The target is the 3-hydroxyacyl-[acyl-carrier-protein] dehydratase FabZ from Pseudothermotoga lettingae.

Target sequence: MNIDEIKQILPHRFPMLLVDRIVEKSEDHAKAIKNVTASEIFFLGHFPAYPIYPGVLIIEGLAQTAGLMLLNRGESVIPVFAGIDNARFKSEVRPGDVLEYEVWLKERKLGMAKVEAIAKVQGKIVATATLLVGVRKNEK

Starting nanobody, numbered sequentially rather than by an antibody scheme: EVQLVESGGGVVQPGGSLRLSCVASRITDPLEYMAWYRQTPGNQRDWLATINLEGSTYYADSVKGRFTVSRDNAKNTVYLQMNSLRPEDTALYYCRDVENDYWGQGTLVTVSS

Computed backbone of the complex, before any changes:
Amino acid sequence: MNIDEIKQILPHRFPMLLVDRIVEKSEDHAKAIKNVTASEIFFLGHFPAYPIYPGVLIIEGLAQTAGLMLLNRGESVIPVFAGIDNARFKSEVRPGDVLEYEVWLKERKLGMAKVEAIAKVQGKIVATATLLVGVRKNEK
Amino acid sequence: EVQLVESGGGVVQPGGSLRLSCVASRITDPLEYMAWYRQTPGNQRDWLATINLEGSTYYADSVKGRFTVSRDNAKNTVYLQMNSLRPEDTALYYCRDVENDYWGQGTLVTVSS
């Protein structure tokens, strides 16, 4: 699934669209890629002398991957966080890294989903979290 | 380099059960996330189940309630208990080290009368 197809599912746009490609997608599991380039706008402020991809944006990318797992083309909804549990950041993510996102659905109840999520760089886990995500109607 | 070896595959009748094992070797620490997949000829590998180091489990809807993933960290082994087997469960079954993306060679399960 390329970026044009992703944009048909997620409402996010530059600079807050933080998933570049879906490698695998089902109703219960997804894998995605985010390229962390030297050109990321966030490095203007985080940090000028030593660029580090912000940990909170890794969590956002994981949530967008979960949204791509849970949502279908043409749905008029905005994905929203209800909670983030047990987030851990194990390694820095630098310009030139490729983030690999993987998410698993634990349960879905009452319009909410609980999702286990990991981020990897070069076969090493750099972040983990449990996400509680929901939707609201996208009123245009 | 992690090495994964699956075993326990075989021929079983519909409604039967099998228990698959995946033994990890050449590791220094227990593997954080382990997963089971299956593959039929000409198709992509299908994700079935994942287990983390703490024992939390995640299942594809197609196997939920019939398959159970578990682990024995002392033996560096992950299991897939498959119950109520159907002909469509016939496939080559793989375990995966999710972190390092290593795969075993697979064990064949055949469900037929």

All structures and outcomes here come from computation, and none has been measured in an experiment.

What happens when the starting nanobody takes two leucines, T50L+E99L?

Result: The pair is expected to reduce affinity greatly. Originally, Thr50 in the binder's CDR2 loop lies against target Trp104 and hydrogen-bonds to it, while Glu99 in CDR3 hydrogen-bonds with target Lys120 and Ile125. Leucine side chains cannot form hydrogen bonds, so lost polarity may matter, but the variant has no reliable placement from which to read new contacts. The parent sequence, meaning the best design so far, remains the starting one.

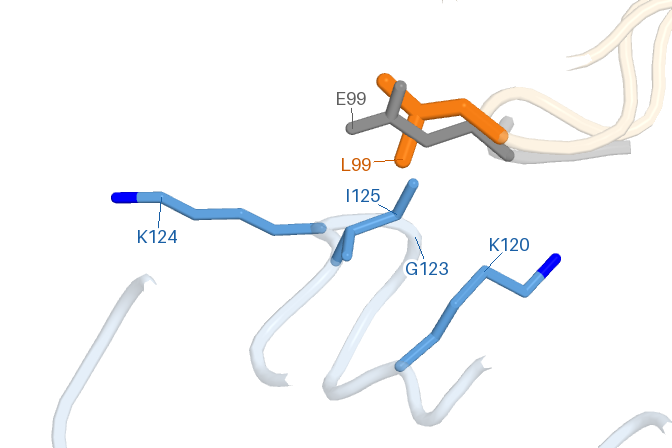
Binder swap E99L is shown with the old side chain in gray, the new one in orange, and target Lys120, Lys124 and Ile125 in blue. Each close-up shows one of several predicted models, with close polar atoms joined by dashes; the description keeps to bonds found in a majority of the models.

How does trading two acidic residues for aromatic ones, E32W+D101Y, turn out?

Result: This is a much poorer predicted binder. In the parent sequence, Glu32 in CDR1 only grazes target Lys90 and Ile125, and Asp101 in CDR3 forms a salt bridge with target Lys120 despite lying near target Glu100. Tyrosine removes both the attraction and the possible repulsion. That may be a poor trade, though the variant's position is uncertain and either swap could be responsible.

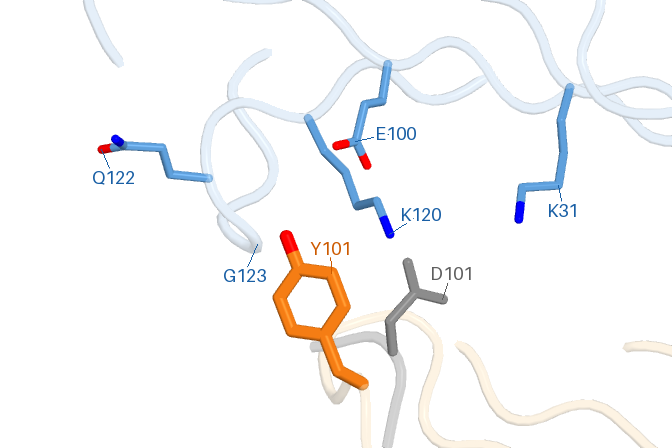
D101Y is overlaid on the parent's pose near target Lys31, Glu100 and Lys120.

What follows from exchanging one ring for another at two positions, Y33W+Y59H?

Result: By the score, the variant is far inferior. Tyr33 in CDR1 nestles against target Trp104, Glu116, Ile118 and Ile125 and hydrogen-bonds to Glu116, whereas Tyr59 in CDR2 hardly reaches target Asp28. No dependable complex emerges after the swaps. Tryptophan is larger and lacks tyrosine's hydroxyl, so a mismatch at position 33 is plausible.

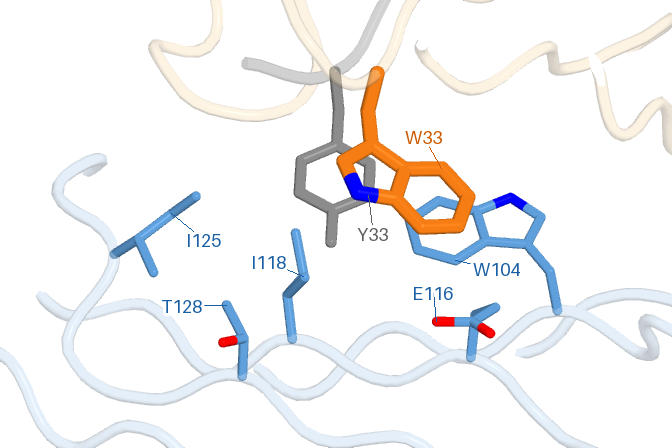
Y33W appears among target Trp104, Glu116, Ile118 and Ile125.

What does T50L+Y58W do within CDR2?

Result: It makes a far poorer predicted binder. Trp58 touches target Trp104, Lys106 and Glu116, just as Tyr58 does, and Leu50 rests against target Trp104 and Glu116. However, the hydrogen bonds from Thr50 to Trp104 and from Tyr58 to Glu116 disappear. Elsewhere, binder Tyr33 loses contact with Trp104, and binder Glu99 loses its bond to the backbone of target Ile125. Extra hydrophobic bulk apparently cannot replace well-placed polar groups and may unsettle neighbouring contacts.

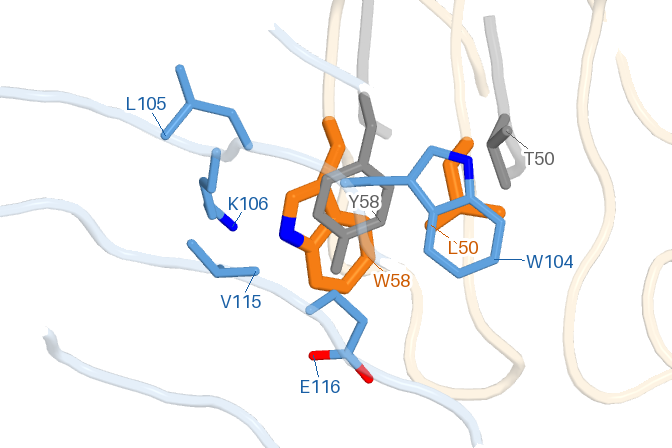
T50L+Y58W is drawn beside target Trp104, Lys106 and Glu116.

How does CDR3 respond to V98M+D101L?

Result: These swaps are expected to reduce affinity sharply. Binder Val98 sits against target Trp104, and its backbone hydrogen-bonds to target Lys120, the salt-bridge partner of binder Asp101. The longer methionine may fit less neatly, and leucine cannot pair with a charge. Both explanations are tentative because the variant cannot be placed with confidence.

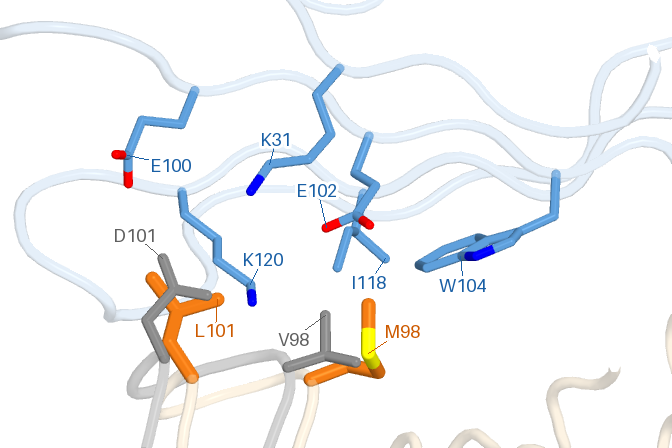
V98M+D101L is shown with target Glu100, Trp104, Ile118 and Lys120.

What comes of L31I, a single swap in CDR1?

Result: The variant is a better predicted binder and becomes the parent sequence. Neither leucine nor isoleucine at this position keeps steady contact with the target, so direct contacts do not explain the gain. Isoleucine branches closer to the backbone and might influence how the loop presents binder Glu32 and Tyr33, but that is conjecture.

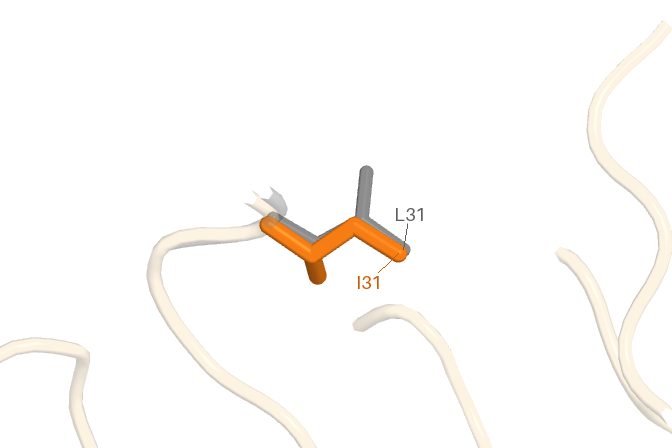
L31I is shown with no target residue close enough to draw.

With Ile31 in place, what is the effect of adding charges to CDR2 through T50E+Y58R?

Result: The design is far inferior by the score. Binder Thr50 and Tyr58 both touch target Trp104, and their replacements yield no trustworthy binding arrangement. Arginine could in principle pair with target Glu116, but target Lys106 is also nearby, and burying a glutamate against a tryptophan is usually costly. This patch seems to prefer neutral hydrogen-bonding groups.

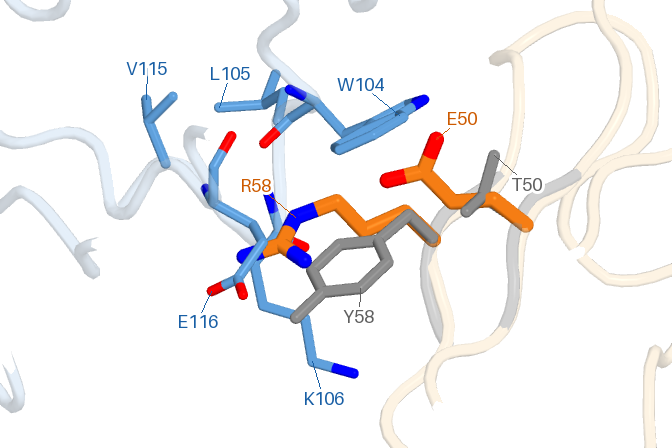
T50E+Y58R is superimposed on the parent's pose beside target Trp104, Lys106 and Glu116.

Does reversing a charge in CDR2 with E54K make a difference?

Result: Predicted affinity is essentially unchanged, and the swap is not kept. Neither Glu54 nor Lys54 engages the target consistently, which may explain the tolerance. A salt bridge that the current parent sequence makes between binder Glu32 and target Lys90 is lost, with no evident net cost.

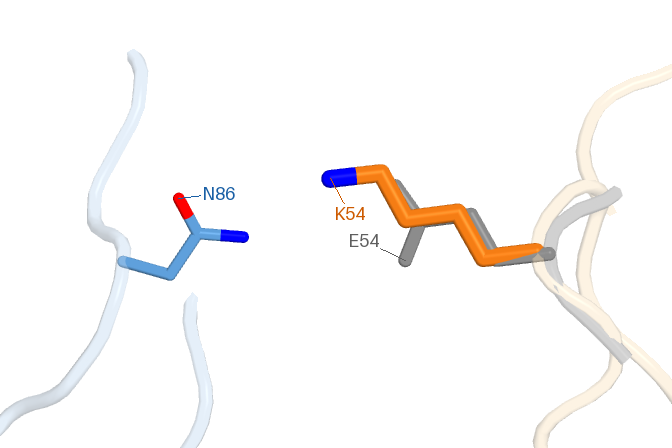
E54K is drawn with target Asn86.

What happens when E99W alone puts a tryptophan in CDR3?

Result: The swap is expected to reduce affinity substantially. In the parent sequence, Glu99 lies along target Lys124 and Ile125, hydrogen-bonds to the backbone of Ile125, and uses its own backbone to bond with target Lys120. With tryptophan, the nanobody finds no convincing position. This isolated swap suggests that a bulky aromatic group suits this lysine-flanked spot much less than an acidic one.

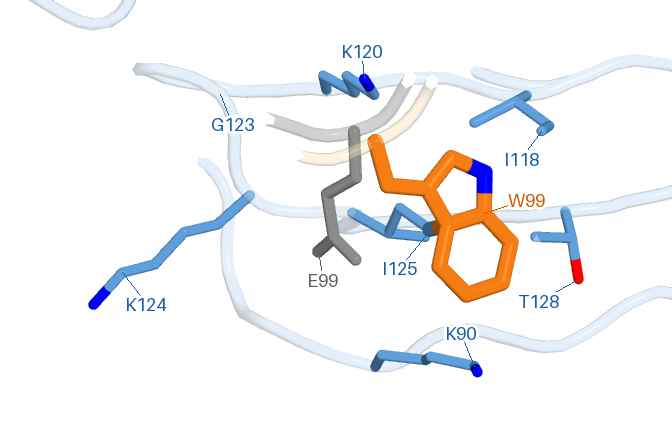
E99W appears with target Lys90, Lys120, Lys124 and Ile125.

How does the nanobody fare when Y33K+Y58L replaces two tyrosines?

Result: A much poorer predicted binder emerges. Both binder tyrosines lean on target Trp104 and hydrogen-bond to target Glu116. Lysine might offer Glu116 a charge partner, and leucine keeps some hydrophobic surface, but neither combines a flat ring with a hydroxyl. Losing that combination is a likely cause, although the new contacts cannot be established.

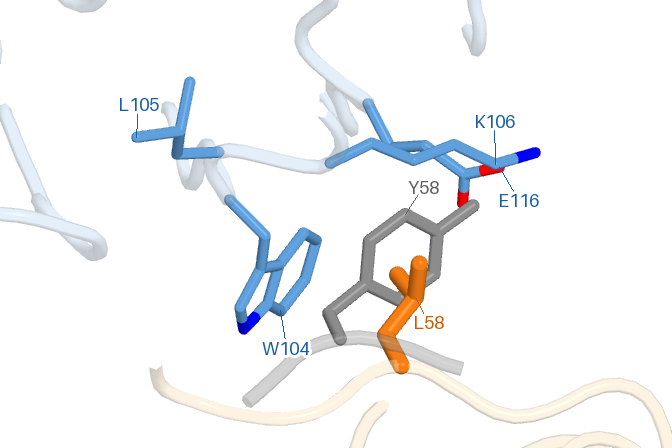
Y58L is shown near target Trp104, Lys106 and Glu116.

What does the CDR3 pair R96Y+E99P bring?

Result: The score marks it as far inferior. Binder Arg96 forms a salt bridge with target Glu102 while lying near the like charges of target Lys31 and Lys120. Tyrosine would ease that repulsion but forfeit the bridge, and proline removes the acid at binder position 99 while restricting the backbone. Either could explain why no reliable complex is predicted.

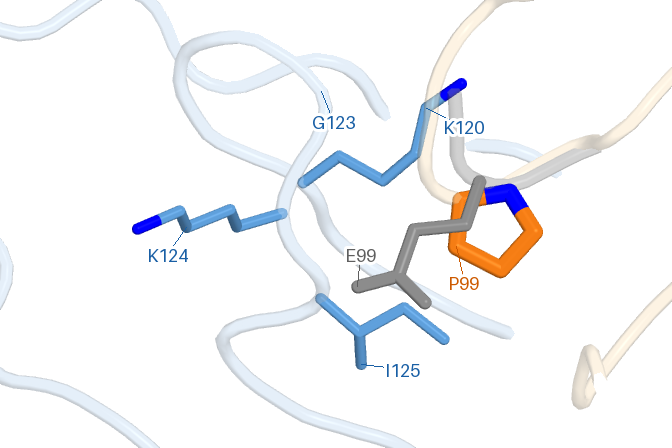
E99P is drawn alongside target Lys120, Lys124 and Ile125.

Where does Y33Q+R96I, spanning CDR1 and CDR3, leave the design?

Result: The combination is expected to reduce affinity greatly. Glutamine can hydrogen-bond but lacks the broad face that binder Tyr33 presents to target Trp104, Ile118 and Ile125. Isoleucine cannot reproduce the salt bridge from binder Arg96 to target Glu102. The variant's placement is unresolved, and the effects of the two swaps cannot be separated.

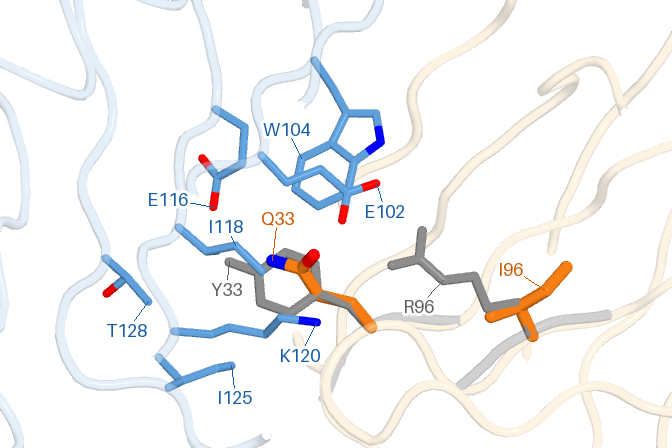
Y33Q+R96I is laid over the parent's pose with target Glu102, Trp104, Glu116 and Ile125.

What about the neighbouring CDR3 swaps E99D+N100T?

Result: Together they are expected to enhance affinity, and both join Ile31 in the parent sequence. Asp99 still touches target Ile125 but gives up Glu99's hydrogen bonds and its contact with target Lys124. Binder Asn100 skims target Gly123 and Lys124, while Thr100 skims only Gly123. These sparser contacts do not explain the improvement. They do suggest that the hydrogen bonds at position 99 are dispensable here, and that retaining an acid may matter more.

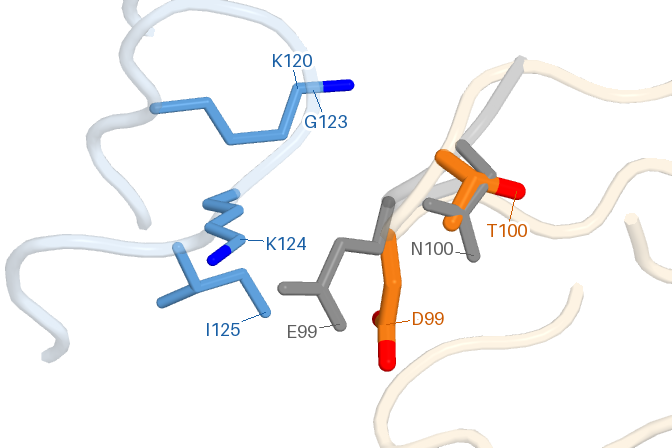
E99D+N100T is shown beside target Lys120, Gly123, Lys124 and Ile125.

How do the aliphatic replacements Y33L+Y59A compare with this parent sequence?

Result: They give a far poorer predicted binder. Leucine is hydrophobic, like the target isoleucines around binder Tyr33, but cannot supply its hydrogen bond to target Glu116. Alanine removes a ring that only brushes target Asp28 yet might support CDR2 itself. With no dependable geometry for the variant, the loss of Tyr33 is a suspect rather than a proven cause.

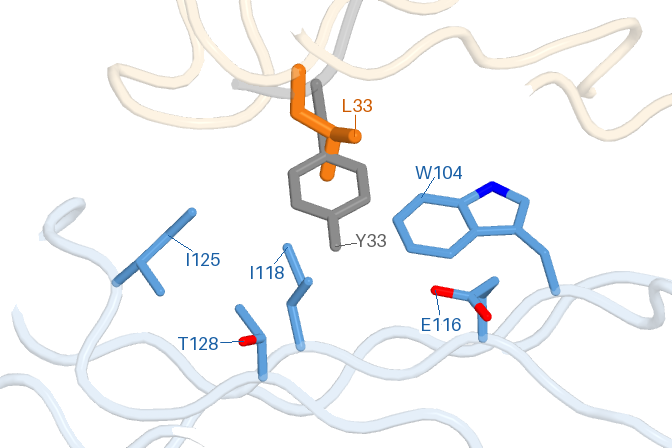
Y33L appears amid target Trp104, Glu116, Ile118 and Ile125.

What happens when Y59F+D99E removes a hydroxyl in CDR2 and returns glutamate to CDR3?

Result: This variant is superior by the score, and both swaps are carried forward. Phe59, like Tyr59, makes only glancing contact with target Asp28. The longer Glu99 regains contact with target Lys124 and the hydrogen bonds with target Lys120 and the Ile125 backbone. Those restored interactions plausibly help, although Phe59 may contribute too.

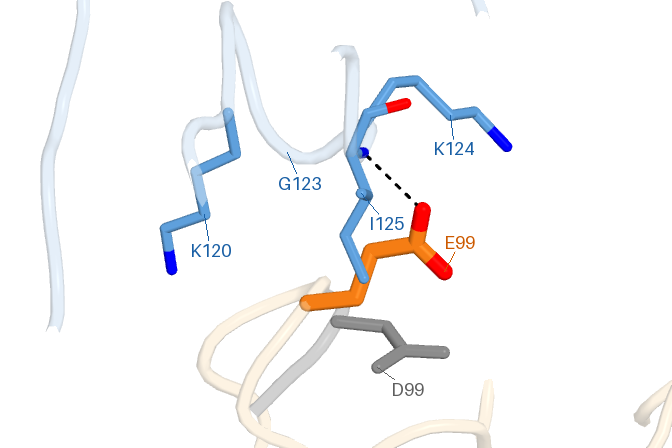
D99E is drawn with target Lys120, Lys124 and Ile125.

The best design overall carries L31I+Y59F+N100T, with position 99 back at its original glutamate. It is a far better predicted binder than the starting nanobody, and its interface is modelled with confidence.

Final sequence: EVQLVESGGGVVQPGGSLRLSCVASRITDPIEYMAWYRQTPGNQRDWLATINLEGSTYFADSVKGRFTVSRDNAKNTVYLQMNSLRPEDTALYYCRDVETDYWGQGTLVTVSS

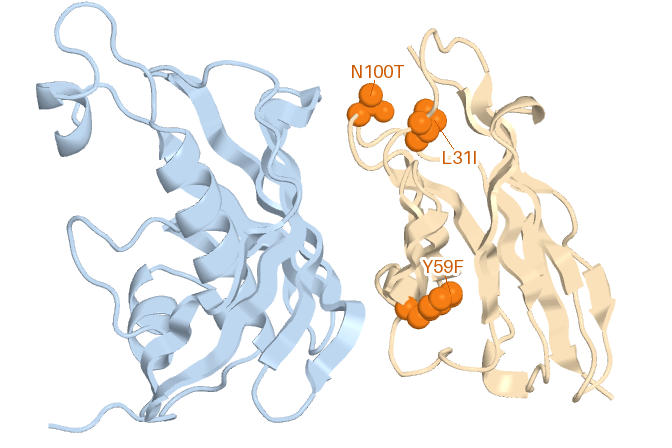
The whole final complex shows the target in pale blue, the binder in pale orange, and the side chains changed by L31I+Y59F+N100T as orange spheres.

For this face of FabZ, the predictions favor a binder that surrounds target Trp104 with Tyr33, framework Trp47, Thr50, Tyr58 and Val98. The tyrosines supply both flat rings and hydrogen bonds to target Glu116, while the small, polar Thr50 bonds to Trp104 itself. The backbones of binder Thr57 and Asp61 add bonds to target Lys106 and Asp28, respectively. Around this centre, the favored design pairs charges: binder Glu32 with target Lys90, binder Arg96 with target Glu102, and binder Asp101 with target Lys120. An acidic side chain suits binder position 99, beside target Lys124 and Ile125.

The predictions disfavor tryptophan at position 99. They also argue against replacing Tyr33 or Tyr58, enlarging Thr50 or Val98, or trading the CDR3 charges for hydrophobic groups, although that evidence comes from paired swaps. What they favor is keeping the central chemistry intact and making conservative changes at its margins, as at binder positions 31, 59 and 100.